Nanobody design against a DUF2605 domain-containing protein

The target was a DUF2605 domain-containing protein from Synechococcales.

Target sequence: MGFSSPTPEPQSPGVLLDQLLGSLLDDFSSWFERGLLLLDHCPEAVMPQDQQLILRDHLVQARKELCAATSLRQAAPIPMALEMETLAPWHQLVLSVWNLSAALRRHGVALP

Starting nanobody, numbered sequentially along the chain: EVQLVESGGGLVQAGGSLRLSCVASGIDISTAHMAWYRQPPGNERDWVATIYKEVAIYADSVKGRFTVSRDNAKNTLYLQMNSLEPEDTATYYCWDFKRMIWGQGTLVTVSS

All structures and outcomes here came from computational predictions of the interface, not from measurements.

The first candidate carried I57K+F97R, and its predicted binding dropped sharply. In the parent sequence, Phe97 in CDR3 lay against the target's Asp27, Phe28, His91 and Val94, with a backbone hydrogen bond to Trp31. Ile57 in CDR2 grazed a leucine-rich patch. The candidate could not be placed reliably, perhaps because both swaps brought charge to largely nonpolar surfaces.

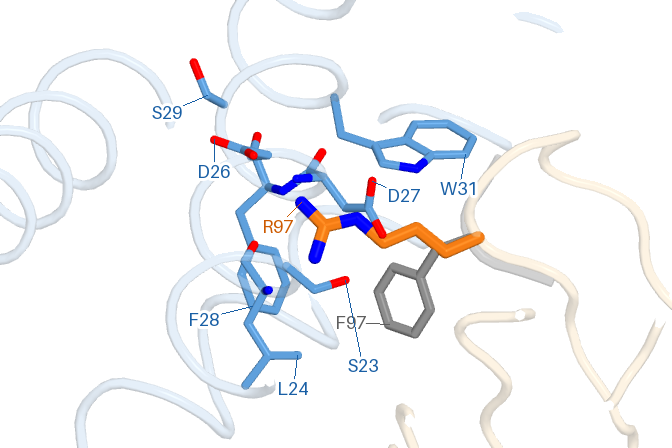
F97R overlaid on the earlier pose near target Asp27, Phe28 and Trp31, with the old side chain gray, the new one orange and target residues blue. Only one of the repeated predictions is pictured each time, with dashes for its possible hydrogen bonds; only those that persist from model to model count as bonds in the text.

All told, Y52W+K98N was predicted to bind about as well as the parent sequence. In CDR2, Tyr52 had rested on target Leu20 and Ser23, whereas tryptophan met Gln19 and Leu20. In CDR3, Asn98 only brushed target Asp27, giving up the salt bridge made by Lys98. That bridge appeared dispensable in this combination, but neither swap was kept.

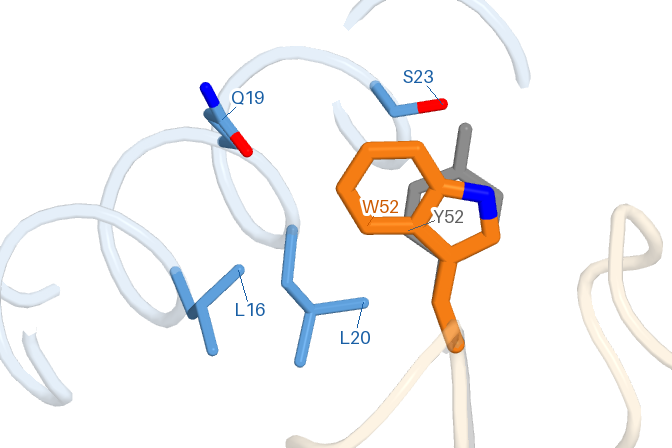
Y52W beside target Gln19, Leu20 and Ser23.

With F97L+K98G, the modelled grip was looser than before, and no dependable pose emerged. Leucine kept position 97 hydrophobic but lacked the flat ring, while glycine removed the charge facing target Asp27 and made CDR3 more flexible. Either could have contributed.

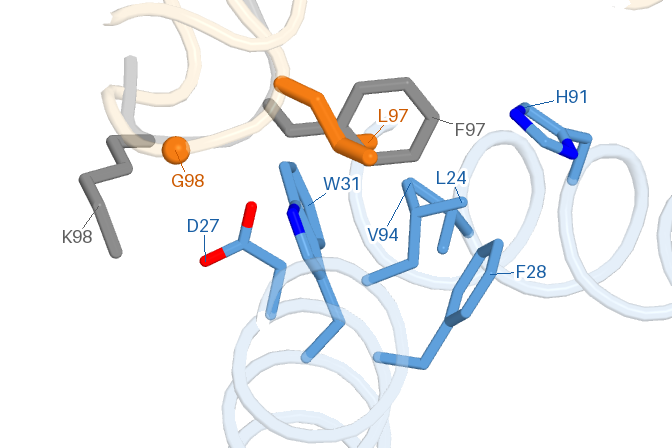
F97L+K98G near target Asp27, Phe28, Trp31 and His91.

Compared with the parent sequence, R99K+I101F showed essentially no change in predicted affinity. Neither CDR3 position touched the target consistently before or after, which probably explains why even a new aromatic ring made little difference. The parent sequence was retained.

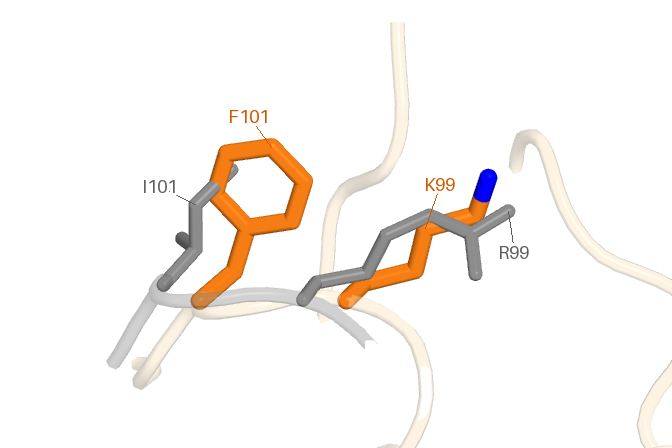
R99K+I101F, with no target residue close enough to be drawn.

The Y52W+F97N candidate was expected to lose much of its affinity, and its placement was uncertain. Trp52 had already been tolerated alongside K98N, so suspicion fell on Asn97. A small polar amide would be a poor substitute for a ring lying against target Phe28 and Val94.

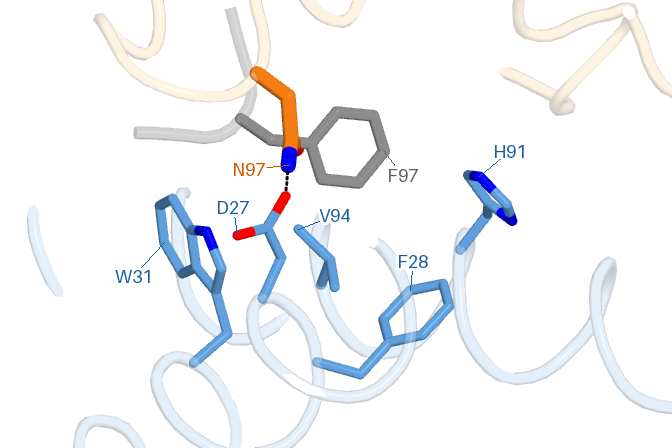
F97N near target Asp27, Phe28, His91 and Val94.

V55P+R99Y seemed to diminish predicted affinity. Val55 in CDR2 had covered target Leu16 and Leu20, but proline only skimmed Leu20, and Tyr99 found no lasting partner. The binder's Tyr37, Tyr52 and Phe97 also lost packing against target His91, Leu20 and Phe28, respectively. Proline's constrained backbone may have disturbed the fit beyond its own site.

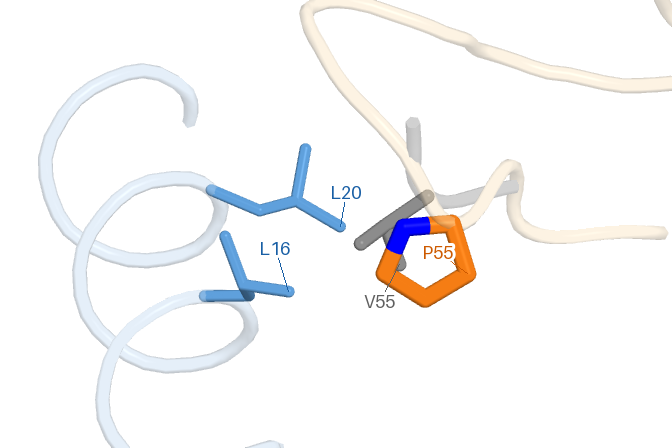
V55P beside target Leu16 and Leu20.

Y52H+K98W was tried next, and binding fell in the model. The smaller His52 kept contact with target Leu20 but lost Ser23. Trp98 leaned on target Asp27, with no charge to pair with it. Since the bridge had been lost harmlessly with Asn98, the bulky ring beside an acid, or the reduced cover at position 52, seemed a likelier cause.

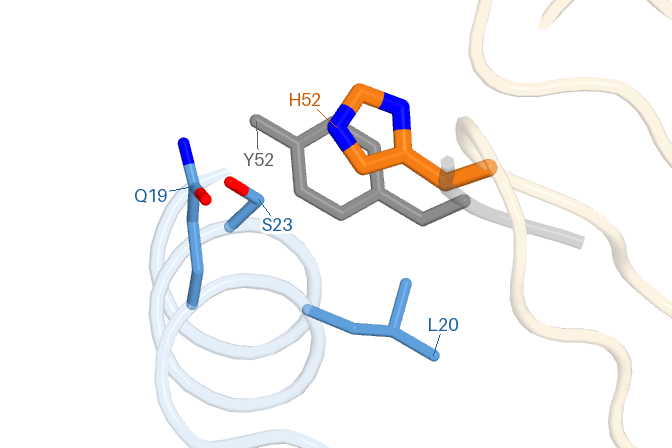
Y52H near target Gln19, Leu20 and Ser23.

Overall, H33Y+Y52L was computed to bind far more weakly, with no trustworthy pose. His33 in CDR1 had touched target Leu24 and hydrogen-bonded to Asp27. Tyrosine may have been too long to preserve that geometry, although the simultaneous loss of the ring at position 52 left the cause open.

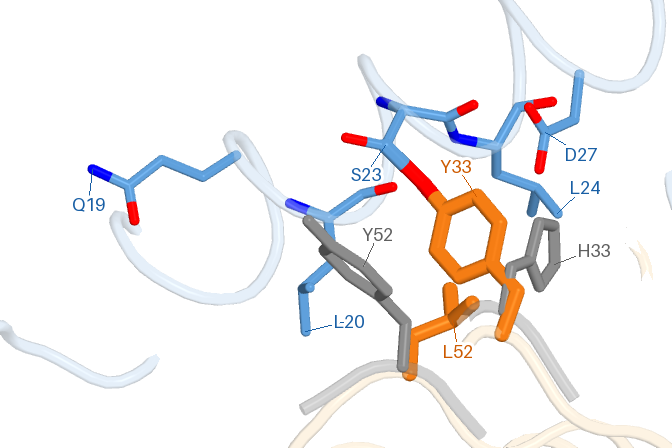
H33Y+Y52L near target Leu20, Ser23, Leu24 and Asp27.

For A56G+M100E, the predicted grip was tighter than before. Met100 in CDR3 had lain against target Trp31 and Trp98. Glutamate kept the Trp98 packing and the backbone hydrogen bond to it, and added a salt bridge to target Arg105. Position 56 in CDR2 made no regular contact as either residue. The new charge pair was the likeliest explanation, though glycine could have helped indirectly. This candidate became the parent sequence.

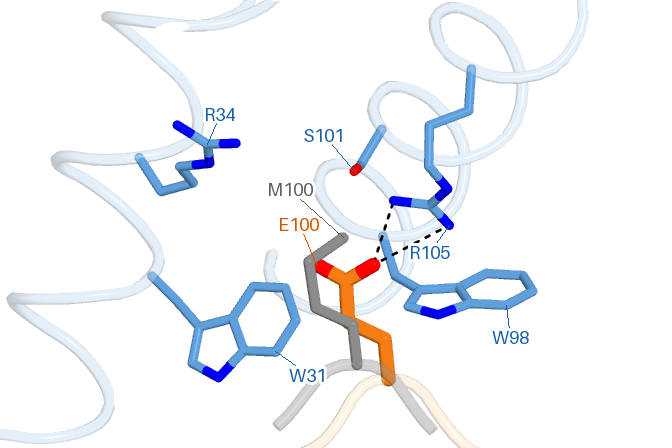
M100E among target Trp31, Trp98 and Arg105.

Against the new parent sequence, T50P+F97H showed a large loss of predicted affinity and could not be positioned with confidence. Thr50 in CDR2 had hydrogen-bonded to target His91, which proline's side chain cannot do. Histidine kept a ring at position 97, but a smaller, more polar one, presumably less suited to target Phe28.

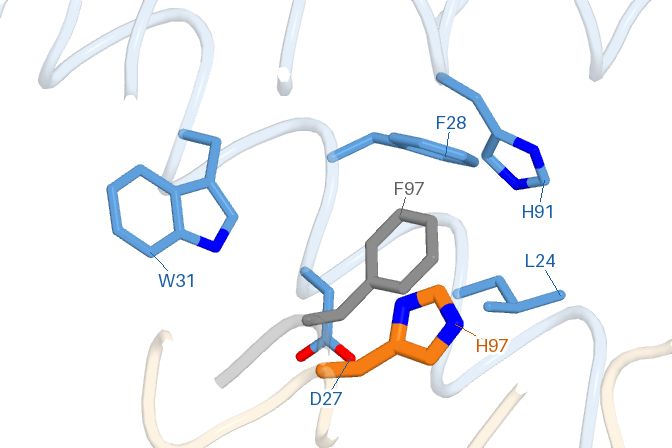
F97H near target Phe28, Trp31 and His91.

T50V+I57L was expected to lose affinity. Leu57 packed against target Leu17, Leu20 and Met84, where isoleucine had made only glancing contacts, and the binder's Asp46 gained a hydrogen bond to target Gln92. Valine, however, resembles threonine without its hydroxyl, and the bond from position 50 to target His91 disappeared. That loss may have outweighed the added contacts.

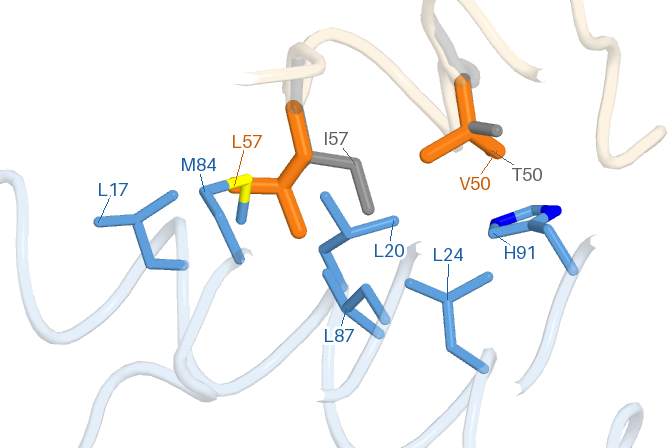
T50V+I57L near target Leu20, Met84 and His91, with the old binder overlaid on the new pose.

H33A+E100M appeared to cut predicted affinity severely. His33 had contacted target Ser23, Leu24 and Asp27; alanine scarcely reached them and could not hydrogen-bond to Asp27. The restored Met100 touched target Trp31 but lost the links to Trp98 and Arg105, and the binder's Phe97 slipped off target Phe28. With polar anchors removed at both sites, neither swap could be blamed alone.

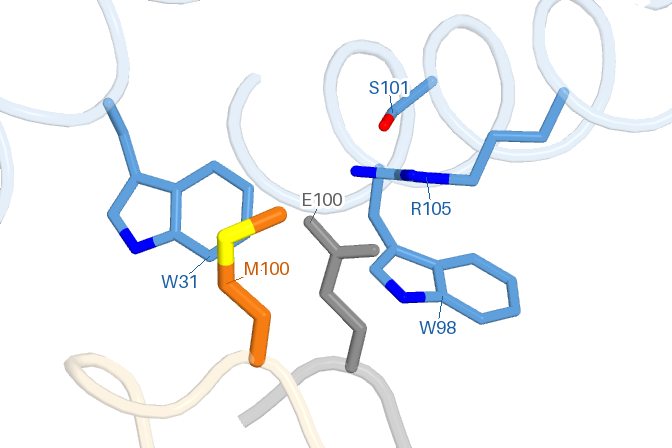
E100M near target Trp31, Trp98 and Arg105.

When I57V+E100N was tried, modelled binding dropped. Val57 settled against target Leu87. Asn100 touched target Trp31 and Trp98 and hydrogen-bonded to the latter, but a neutral amide could not keep the salt bridge to Arg105. This was consistent with the charge at position 100 mattering more than polarity alone.

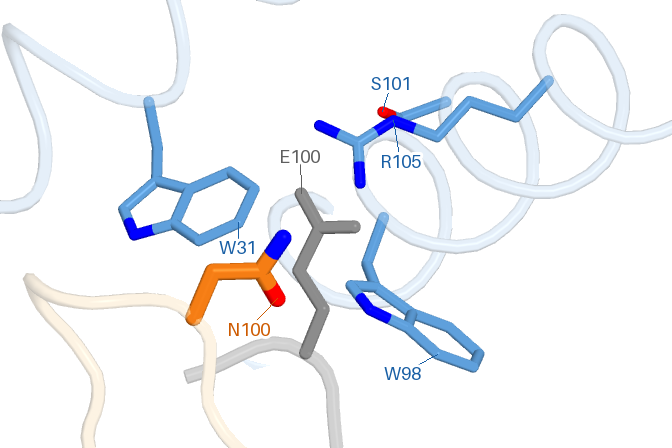
E100N near target Trp31, Trp98 and Arg105.

Taken together, F97T+E100Y gave much weaker predicted binding. The short Thr97 hardly reached target Asp27 and Trp31, leaving behind the Phe28 and His91 contacts. Tyr100 lay against target Trp31 and Trp98 but forfeited the Arg105 bridge. The binder's Asp60 also came near target Glu85, a potentially repulsive pairing. Aromatic contact at position 100 evidently did not make up for these changes.

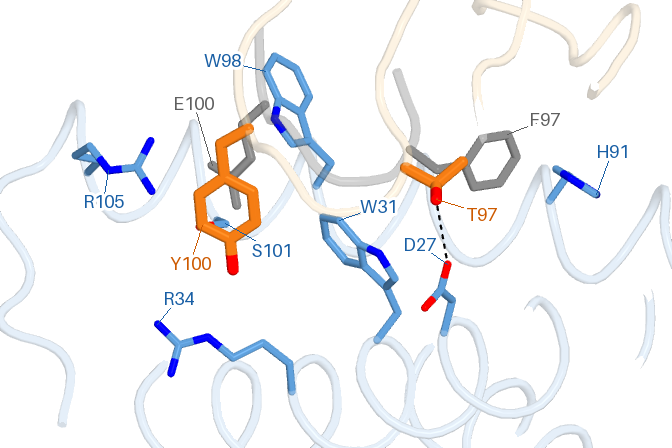
F97T+E100Y near target Asp27, Trp31, Trp98 and Arg105.

The computed grip of Y52P+V55L was hardly tighter or looser than before. Pro52 kept contact with target Leu20 and exchanged Ser23 for Leu24, while position 55 went from grazing target Leu17 to grazing Leu20. An aromatic ring was thus not essential at position 52, where a compact nonpolar one could also meet the leucines. The swaps were not carried forward.

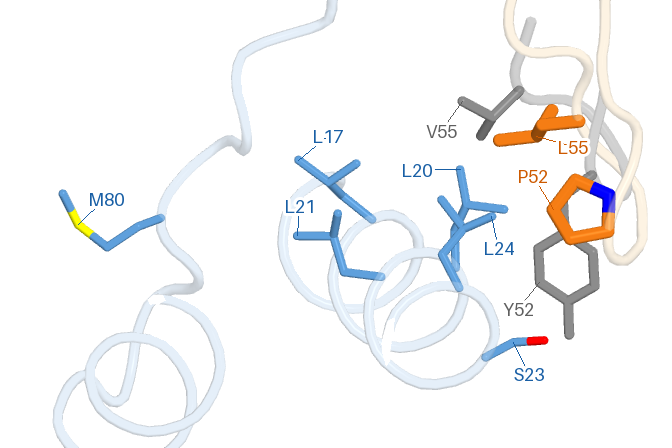
Y52P+V55L near target Leu17, Leu20 and Leu24.

Relative to the parent sequence, T50L+F97V showed a steep fall in predicted affinity and yielded no reliable pose. Leu50 had no hydroxyl to offer target His91, and Val97 was probably too short to span target Phe28 and His91 as phenylalanine had. Hydrophobic character alone did not seem to be enough for this pair of positions.

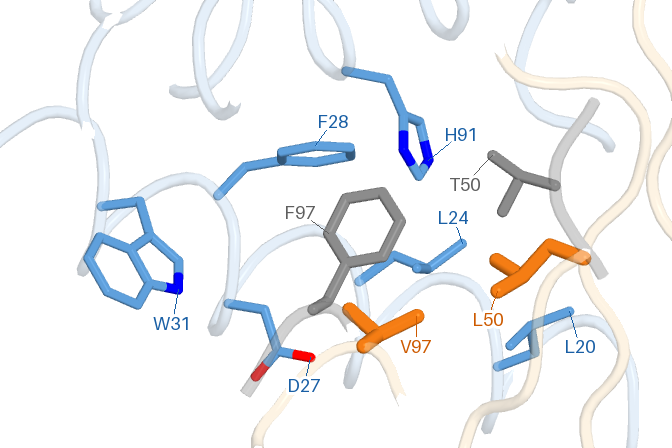
T50L+F97V near target Leu24, Phe28 and His91.

H33N+R99S was expected to gain affinity. Asn33 preserved the contact with target Leu24 and the hydrogen bond to Asp27, and added a bond to the backbone of Ser23, a role suited to a compact amide. Ser99 gave up arginine's faint contact with target Trp31. The binder's Thr50 and Tyr52 gained packing against target Leu24, and Tyr52 also reached Leu21, although it left Ser23 and binder Phe97 left target His91. Asn33 was the more plausible contributor, but was not tested alone. This candidate became the parent sequence.

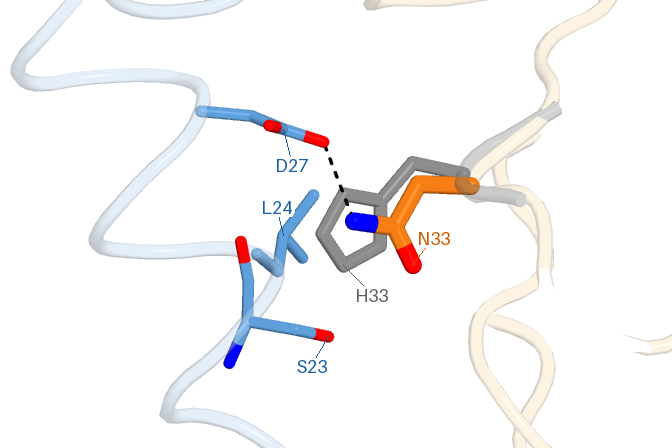
H33N beside target Ser23, Leu24 and Asp27, with the old binder overlaid on the new pose.

I57E+S99E seemed to reduce predicted affinity. Ile57 had been resting on target Val15, whereas glutamate lay against Leu87, an unpromising partner for a charge. Glu99 only brushed target Trp31. The binder also lost Trp47's backbone hydrogen bond to target Gln92 and Thr50's packing against target Leu24. Neither new acid formed a salt bridge that might have compensated.

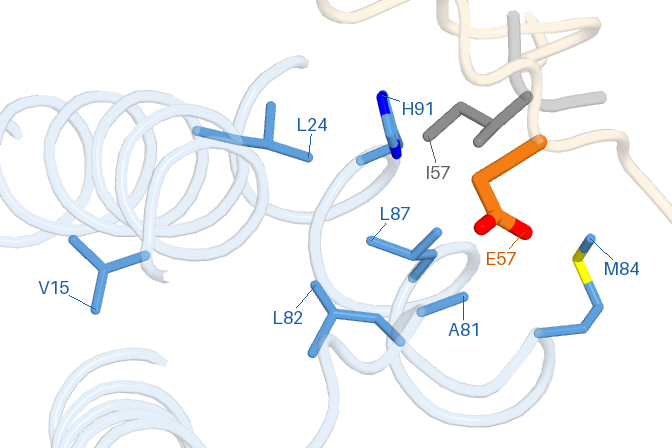
I57E near target Val15, Met84 and Leu87.

The best design overall carried H33N+A56G+R99S+M100E. It was predicted to bind far better than the starting nanobody, with a confidently modelled interface.

Final sequence: EVQLVESGGGLVQAGGSLRLSCVASGIDISTANMAWYRQPPGNERDWVATIYKEVGIYADSVKGRFTVSRDNAKNTLYLQMNSLEPEDTATYYCWDFKSEIWGQGTLVTVSS

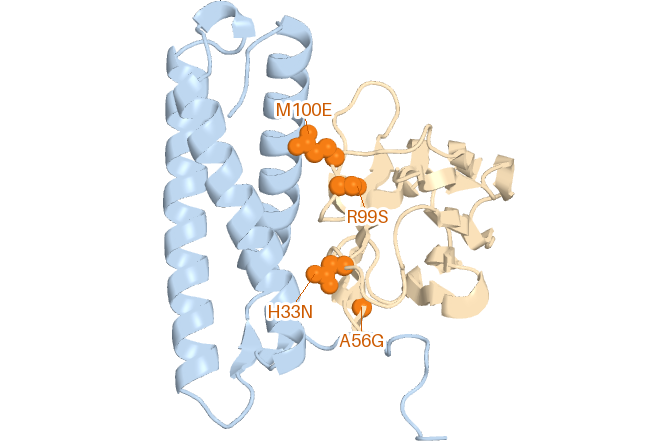
The whole final complex, with the target pale blue, the binder pale orange and side chains that differ from the start shown as orange spheres.

For this largely helical site, the predictions favored a hydrophobic core supported by well-placed polar groups. At its centre they favored binder Phe97, against target Leu24, Asp27 and Phe28. Every candidate that replaced it fared worse, though each also carried another swap. Binder Trp95 and Trp102 covered target Trp31, Val94, Leu95 and Trp98, while framework Tyr37, Arg45 and Trp47 engaged the region around target His91 and Gln92. These residues were never varied, so the case for them rested on contacts alone.

Around that core, the predictions favored a compact hydrogen-bonding residue at binder position 33, with asparagine bridging target Ser23 and Asp27, along with threonine at 50 for target His91 and glutamate at 100 for target Arg105. Binder Lys98 paired with target Asp27 but appeared less critical. Position 52 accepted tyrosine, tryptophan or proline against the target's leucines, and positions 99 and 101 offered little direct contact. The changes to avoid, as far as paired swaps could show, were replacing Phe97, removing the hydroxyl at 50 or the negative charge at 100, putting alanine or tyrosine at 33, and placing a charge at 57 beside the target's nonpolar surface.